# A nanobody against a probable signal peptide protein from Ralstonia

Target, a probable signal peptide protein from Ralstonia (possibly one domain of it): MKLYAFHRAGRIALIAGSLLAIGQSASSYAAASAPVVPEGYVYRDQLVANASAHCVSIDFKLLSGKTETRHFVDDSYVVLEAKNLGVHYKTANVTFYKSDTQCSGEVLKTKPDVDVSGRFIVFSTSDAS

Starting nanobody, numbered sequentially along its chain: EVQLVESGGGLVQPGGSLRLSCAASGFSFSRFTNIGWVRRAPGKGEELVARIRADGSDTSYADSVKGRFTISADISKNTAYLQMNSLRVEDTAVYYCARVLGGTGISGVLYLYWGQGTLVTVSS

Every structure and every verdict on binding here is computed, not measured.

## CDR3 and its neighboring loops

The first variant puts serine in place of the binder's Arg51, in CDR2, and valine in place of Gly108, in CDR3. Arg51 grazes target Asp75, while Gly108 makes a backbone hydrogen bond to target Tyr77. Predicted affinity decreases sharply, and no reliable bound pose emerges. Valine may crowd a loop that needs glycine's flexibility, but the mutations cannot be judged separately. The starting design remains the running best.

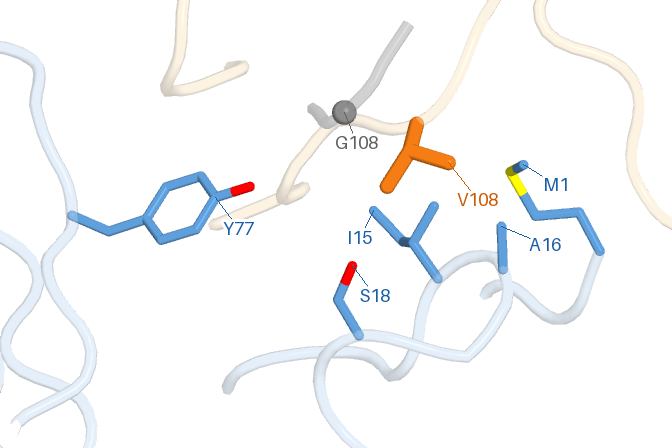
Valine (orange) in place of Gly108 (gray), with target residues including Ile15 and Tyr77 in blue. Throughout, dashed lines are the polar contacts of just the one model drawn; the text goes by what most predictions agree on, which may be fewer bonds.

Next, CDR3 takes leucine in place of both Val109 and Tyr113. Val109 brushes target Ile15 and Tyr77; Tyr113 rests against target Arg11 and pairs with it through backbone hydrogen bonding. Predicted affinity decreases. The binder shifts, and both new leucines make only faint contact. Binder Arg31 gains a salt bridge to target Asp100, but this may not repay the loss of the Arg11 pairing and of binder Leu112's contact with target Val122.

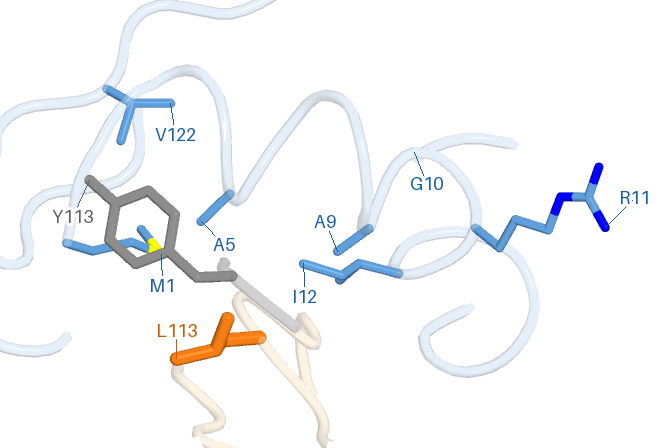
Leucine in place of Tyr113, with target Ala9, Arg11, Ile12 and Val122.

Lysine in place of Gly108 comes with threonine in place of Leu112. The glycine bonds to target Tyr77, and the leucine pairs with the backbone of target Ile12 while lying against Val122. There is a large decrease in predicted affinity, with no dependable pose. Added bulk at 108 or lost hydrophobic surface at 112 could be responsible.

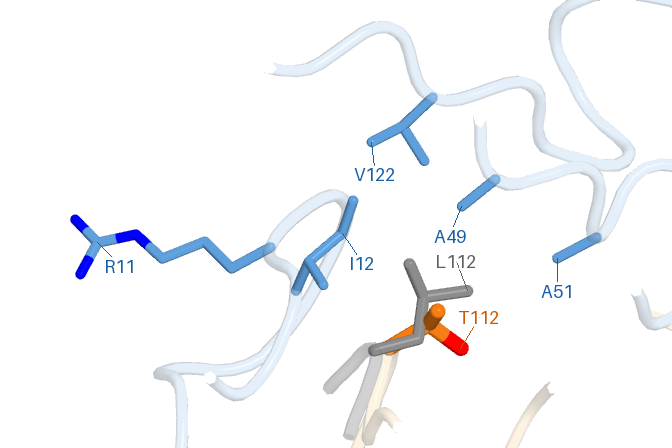
Threonine in place of Leu112, with target Ile12 and Val122.

Another CDR3 variant has leucine in place of Arg99, which skims target Ala51, and isoleucine in place of Leu101, which sits against target Ala49, Ala51 and Asp75. Predicted affinity decreases steeply, and the binder cannot be placed with confidence. Removing a positive charge near an aspartate may hurt, as may isoleucine's branching next to the backbone.

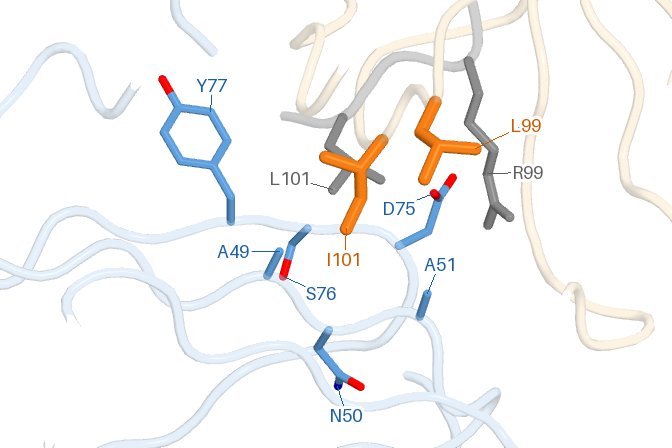
Isoleucine in place of Leu101 and leucine in place of Arg99, with target Ala49, Ala51 and Asp75.

Phenylalanine in place of Leu101 alters the same contacts, alongside leucine in place of Phe29, a CDR1 residue with no lasting target contact. Again predicted affinity decreases greatly, leaving the pose uncertain. An aromatic ring may be too large for the alanine patch, although the CDR1 mutation could also disturb its own loop.

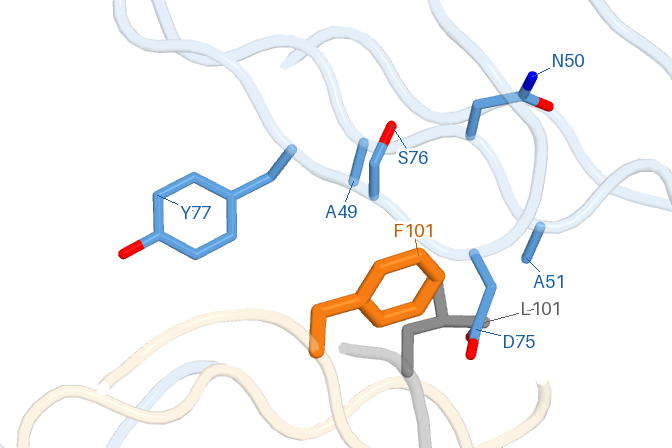
Phenylalanine in place of Leu101, with target Ala49, Ala51 and Asp75.

Now isoleucine goes in place of both Leu110, which lies against target Leu47 and Tyr77, and Leu112, which meets target Ile12 and Val122. The decrease in predicted affinity is large. Ile110 keeps its partners and adds target Ala13, Leu14 and Ile15, while Ile112 moves to target Ala51. Target Asp75 gains a salt bridge from binder Arg99 but loses its hydrogen bond with binder Asn34. These contacts do not explain so large a loss.

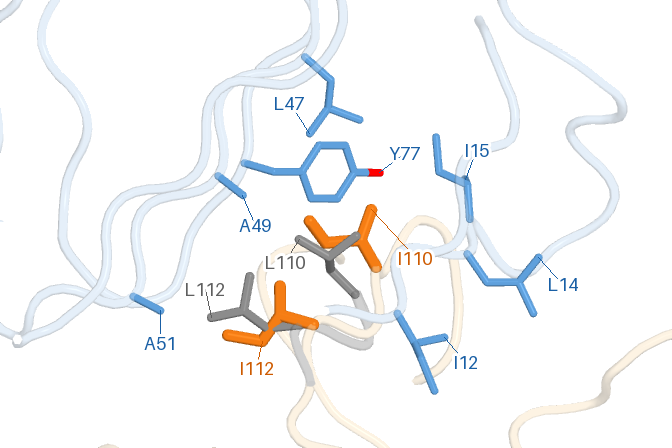
Isoleucine in place of Leu110 and Leu112, with target Ile15, Leu47, Ala51 and Tyr77.

## Around the target's Tyr77 strand

Still on the starting design, CDR3 receives tyrosine in place of Thr104, which has no steady partner, and threonine in place of Val109, which lightly touches target Ile15 and Tyr77. Predicted affinity decreases. In a shifted pose, Tyr104 pairs with the backbone of target Tyr77 and leans on Val78, and Thr109 pairs with target Ile15. Among other changes, binder Tyr113 stops packing against target Arg11. With gains as well as losses, the cause is unclear.

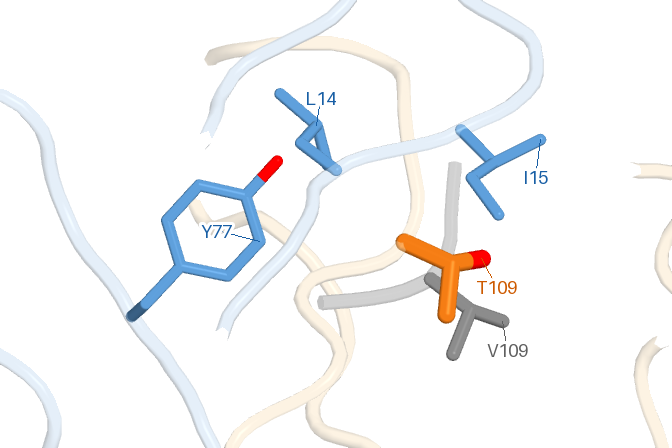
Threonine in place of Val109, with target Leu14, Ile15 and Tyr77.

The next CDR3 mutations are phenylalanine in place of Gly102 and methionine in place of Tyr111. Gly102 grazes target Asp75 and Tyr77; Tyr111 packs against target Ala13 and pairs with its backbone. Predicted affinity increases, and this variant becomes the running best.

The binder shifts so that Phe102 and Thr104 both pair with the backbone of target Tyr77. Binder Arg99 forms a salt bridge with target Asp75, and Leu101 trades target Ala51 for Ser76. Met111 only brushes target Ile12 and Ala13. Replacing a flexible glycine may steady the loop against the strand. However, similar contacts appear in the preceding variant, so they are not the whole explanation, and neither mutation can take sole credit.

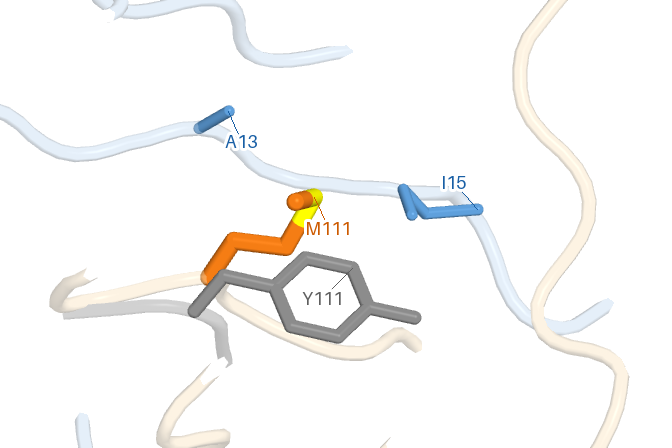
Methionine in place of Tyr111, with target Ala13 and Ile15.

On this new background comes tryptophan in place of Gly108, now just touching target Tyr77, with lysine in place of Leu112, now resting on target Ile12. Predicted affinity decreases sharply, and no convincing pose is found. As before, the likely costs are crowding at 108 and a polar group where leucine offers hydrophobic contact.

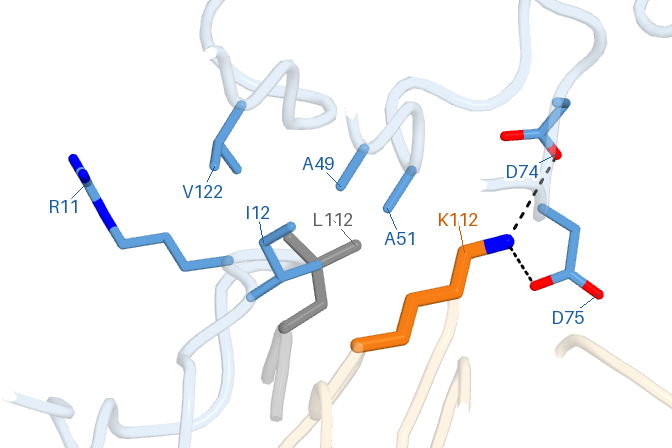
Lysine in place of Leu112, with target Arg11, Ile12 and Val122.

Phenylalanine in place of Leu101 returns, with tyrosine in place of Thr104. The leucine contacts target Ala49, Asp75 and Ser76, and the threonine pairs with target Tyr77. The result is a steep decrease in predicted affinity, without a trustworthy pose. The rings may fit poorly along this strand, consistent with the earlier variants carrying each.

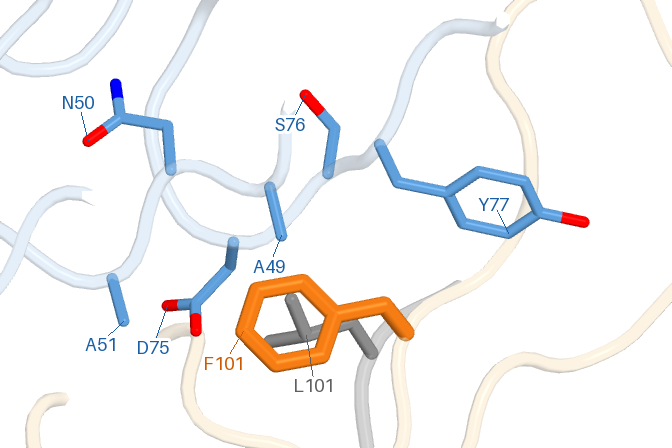
Phenylalanine in place of Leu101, with target Ala49, Asp75 and Ser76.

Serine in place of Arg99, the salt-bridge partner of target Asp75, is combined with phenylalanine in place of Tyr113, which now skims target Ser124. Predicted affinity decreases greatly. Neither new residue holds a target contact, though binder Val109 picks up target Leu3. The lost charge pair is the likeliest cause.

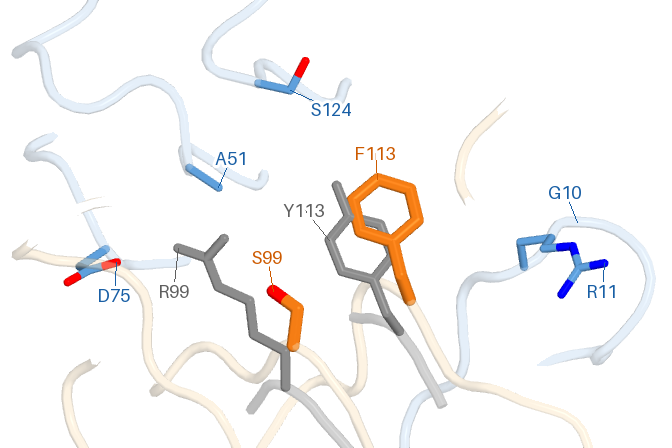
Serine in place of Arg99 and phenylalanine in place of Tyr113, with target Asp75 and Ser124.

Also in CDR3, methionine goes in place of Gly103, which grazes target Tyr77, and tyrosine in place of Leu112, which lies on target Ile12. Predicted affinity decreases by a wide margin, and the pose is unresolved. The loop may need glycine's freedom at 103, or tyrosine may not fit the leucine's space.

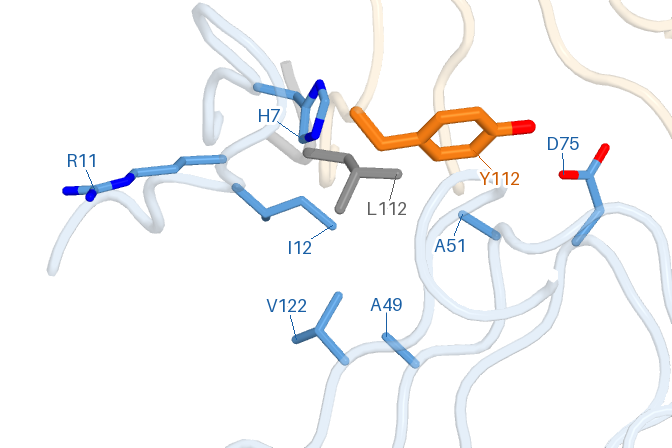
Tyrosine in place of Leu112, with target Ile12, Ala51 and Val122.

The following variant has histidine in place of Leu110, which packs against target Leu47 and Tyr77, and glycine in place of Leu112, the partner of target Ile12. A large decrease in predicted affinity follows, with no reliable pose. Making one leucine polar and removing the other's side chain probably strips away useful hydrophobic surface.

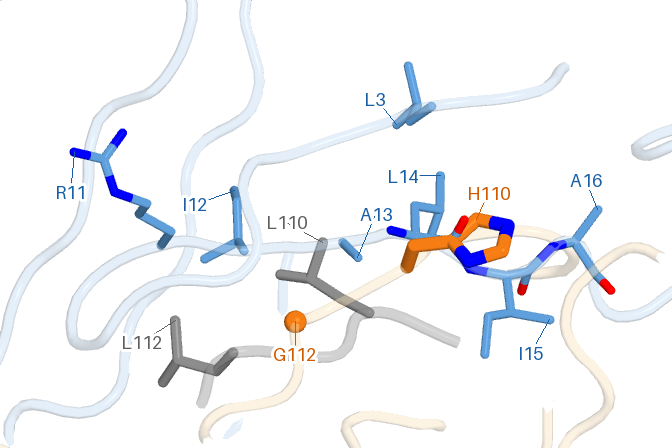
Histidine in place of Leu110 and glycine in place of Leu112, laid onto the earlier design's pose, with target Ile12, Ala13 and Ile15.

## The target's N-terminus and acidic patch

Serine in place of Arg31, a CDR1 residue without a steady partner, accompanies leucine in place of Val109, which brushes target Tyr77. Predicted affinity increases, and both mutations join the running best.

Ser31 makes no lasting contact, but Leu109 packs against target Met1 and Leu3 and pairs with the backbone of Lys2 and Tyr4. Binder Leu110 also gains target Tyr4. The longer side chain plausibly helps the target's N-terminus lie along CDR3. The same leucine appears earlier in a variant with decreased predicted affinity, so any benefit seems to depend on the surrounding sequence, and Ser31 may contribute indirectly.

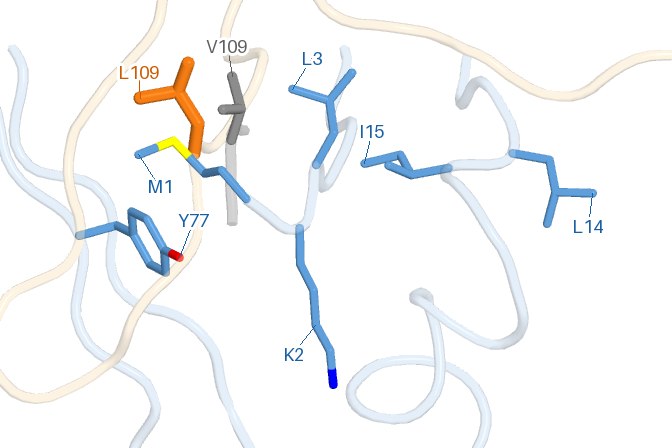
Leucine in place of Val109, with target Met1, Lys2, Leu3 and Tyr77.

Next come valine in place of Arg99, which bridges to target Asp75, and methionine in place of Leu110, which contacts target Tyr4, Leu47 and Tyr77. Predicted affinity decreases sharply, and the complex has no dependable arrangement. Valine cannot form the salt bridge, and flexible methionine may fill the leucine's site less well.

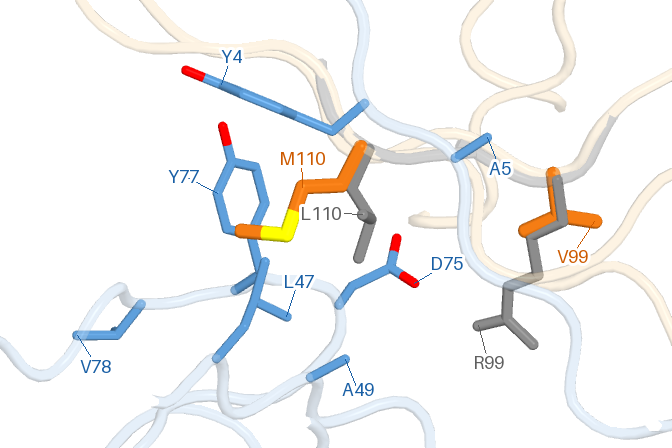
Methionine in place of Leu110 and valine in place of Arg99, laid onto the earlier design's pose, with target Tyr4, Leu47, Asp75 and Tyr77.

In CDR1, arginine goes in place of Ser30, which has no stable contact, and tyrosine in place of Phe32, which grazes target Asp74's neighbor Asp75 as well as target Asp100. This brings an increase in predicted affinity and a new running best.

Arg30 rests on target Ala53 and forms a salt bridge with Asp100. Tyr32 hydrogen-bonds to target Asp74 and Asp100 and packs against Asp74 and Asp75. A positive charge and a hydroxyl donor both suit these carboxylates, so either mutation or both may help.

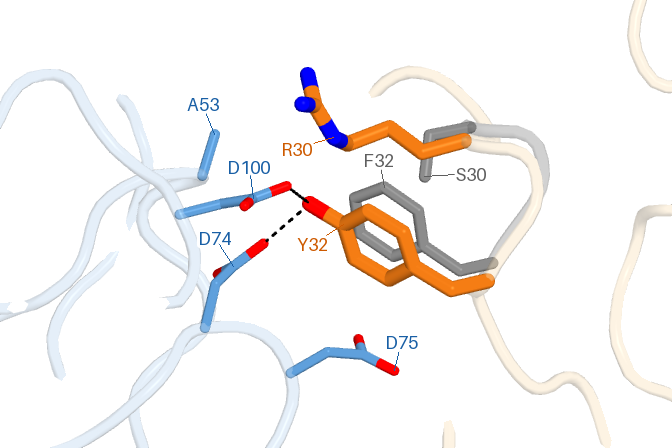
Tyrosine in place of Phe32 and arginine in place of Ser30, with target Ala53, Asp74, Asp75 and Asp100.

Glycine in place of Leu109 is paired with tyrosine in place of Met111. Leu109 holds target Met1 through Tyr4, while Met111 now packs against target Leu3 and Ala5 and pairs with the backbone of Tyr4 and Phe6. Predicted affinity decreases. The pose shifts, with Gly109 pairing with target Ile15 and Tyr111 with target Ala13. This change of partners suggests that leucine and methionine together favor the N-terminal arrangement.

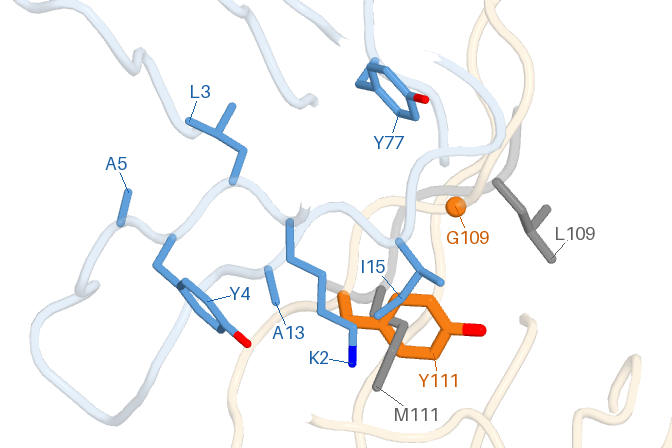
Tyrosine in place of Met111 and glycine in place of Leu109, with target Leu3, Tyr4, Ala13 and Ile15.

Phenylalanine in place of Tyr32 and glycine in place of Phe102 restore starting residues. Tyr32 bonds to target Asp74 and Asp100, and Phe102 pairs with target Tyr77. Predicted affinity decreases steeply. The binder shifts, both restored residues make only glancing contact, and binder Thr104 and Ile106 lose their hold on target Tyr77. The missing hydroxyl, a looser CDR3, or both could account for this.

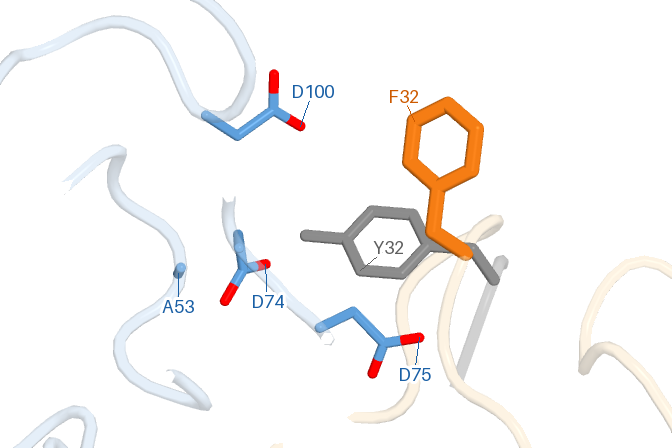
Phenylalanine in place of Tyr32, with target Asp74, Asp75 and Asp100.

## The interface as a whole

The overall best design carries the new residues Arg30, Ser31, Tyr32, Phe102, Leu109 and Met111, and its predicted affinity is far above that of the start. Its interface is modelled with confidence.

Final nanobody: EVQLVESGGGLVQPGGSLRLSCAASGFSFRSYTNIGWVRRAPGKGEELVARIRADGSDTSYADSVKGRFTISADISKNTAYLQMNSLRVEDTAVYYCARVLFGTGISGLLMLYWGQGTLVTVSS

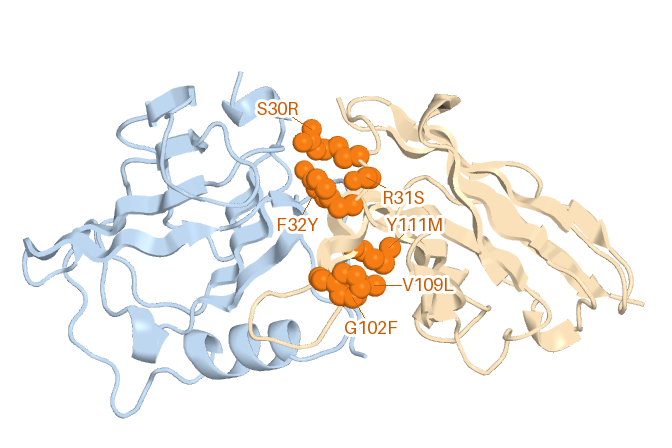
The final complex, with the target pale blue, the binder pale orange and side chains that differ from the start as orange spheres.

The predictions favor a CDR3 that pairs its backbone with both the target's Tyr77 strand and its N-terminus. Along the strand, they favor binder Arg99 opposite target Asp75, leucine at 101, phenylalanine over glycine at 102, and threonine at 104, with binder Ile106 covering target Tyr77 and Val79. Farther along, they favor the binder's hydrophobic run of Leu109, Leu110, Met111 and Leu112, which meets the target's N-terminus, Leu47 and Val122. Framework Trp114 extends this contact over target Ala5 to His7. In CDR1, a positive side chain at 30 and a hydrogen-bonding aromatic at 32 suit the target's aspartates.

The predictions disfavor removing the binder's charge at 99, adding side chains at Gly103 or Gly108, and replacing the leucines at 101, 110 or 112, even with isoleucine. Because every variant changes two residues, each single-position preference remains an inference.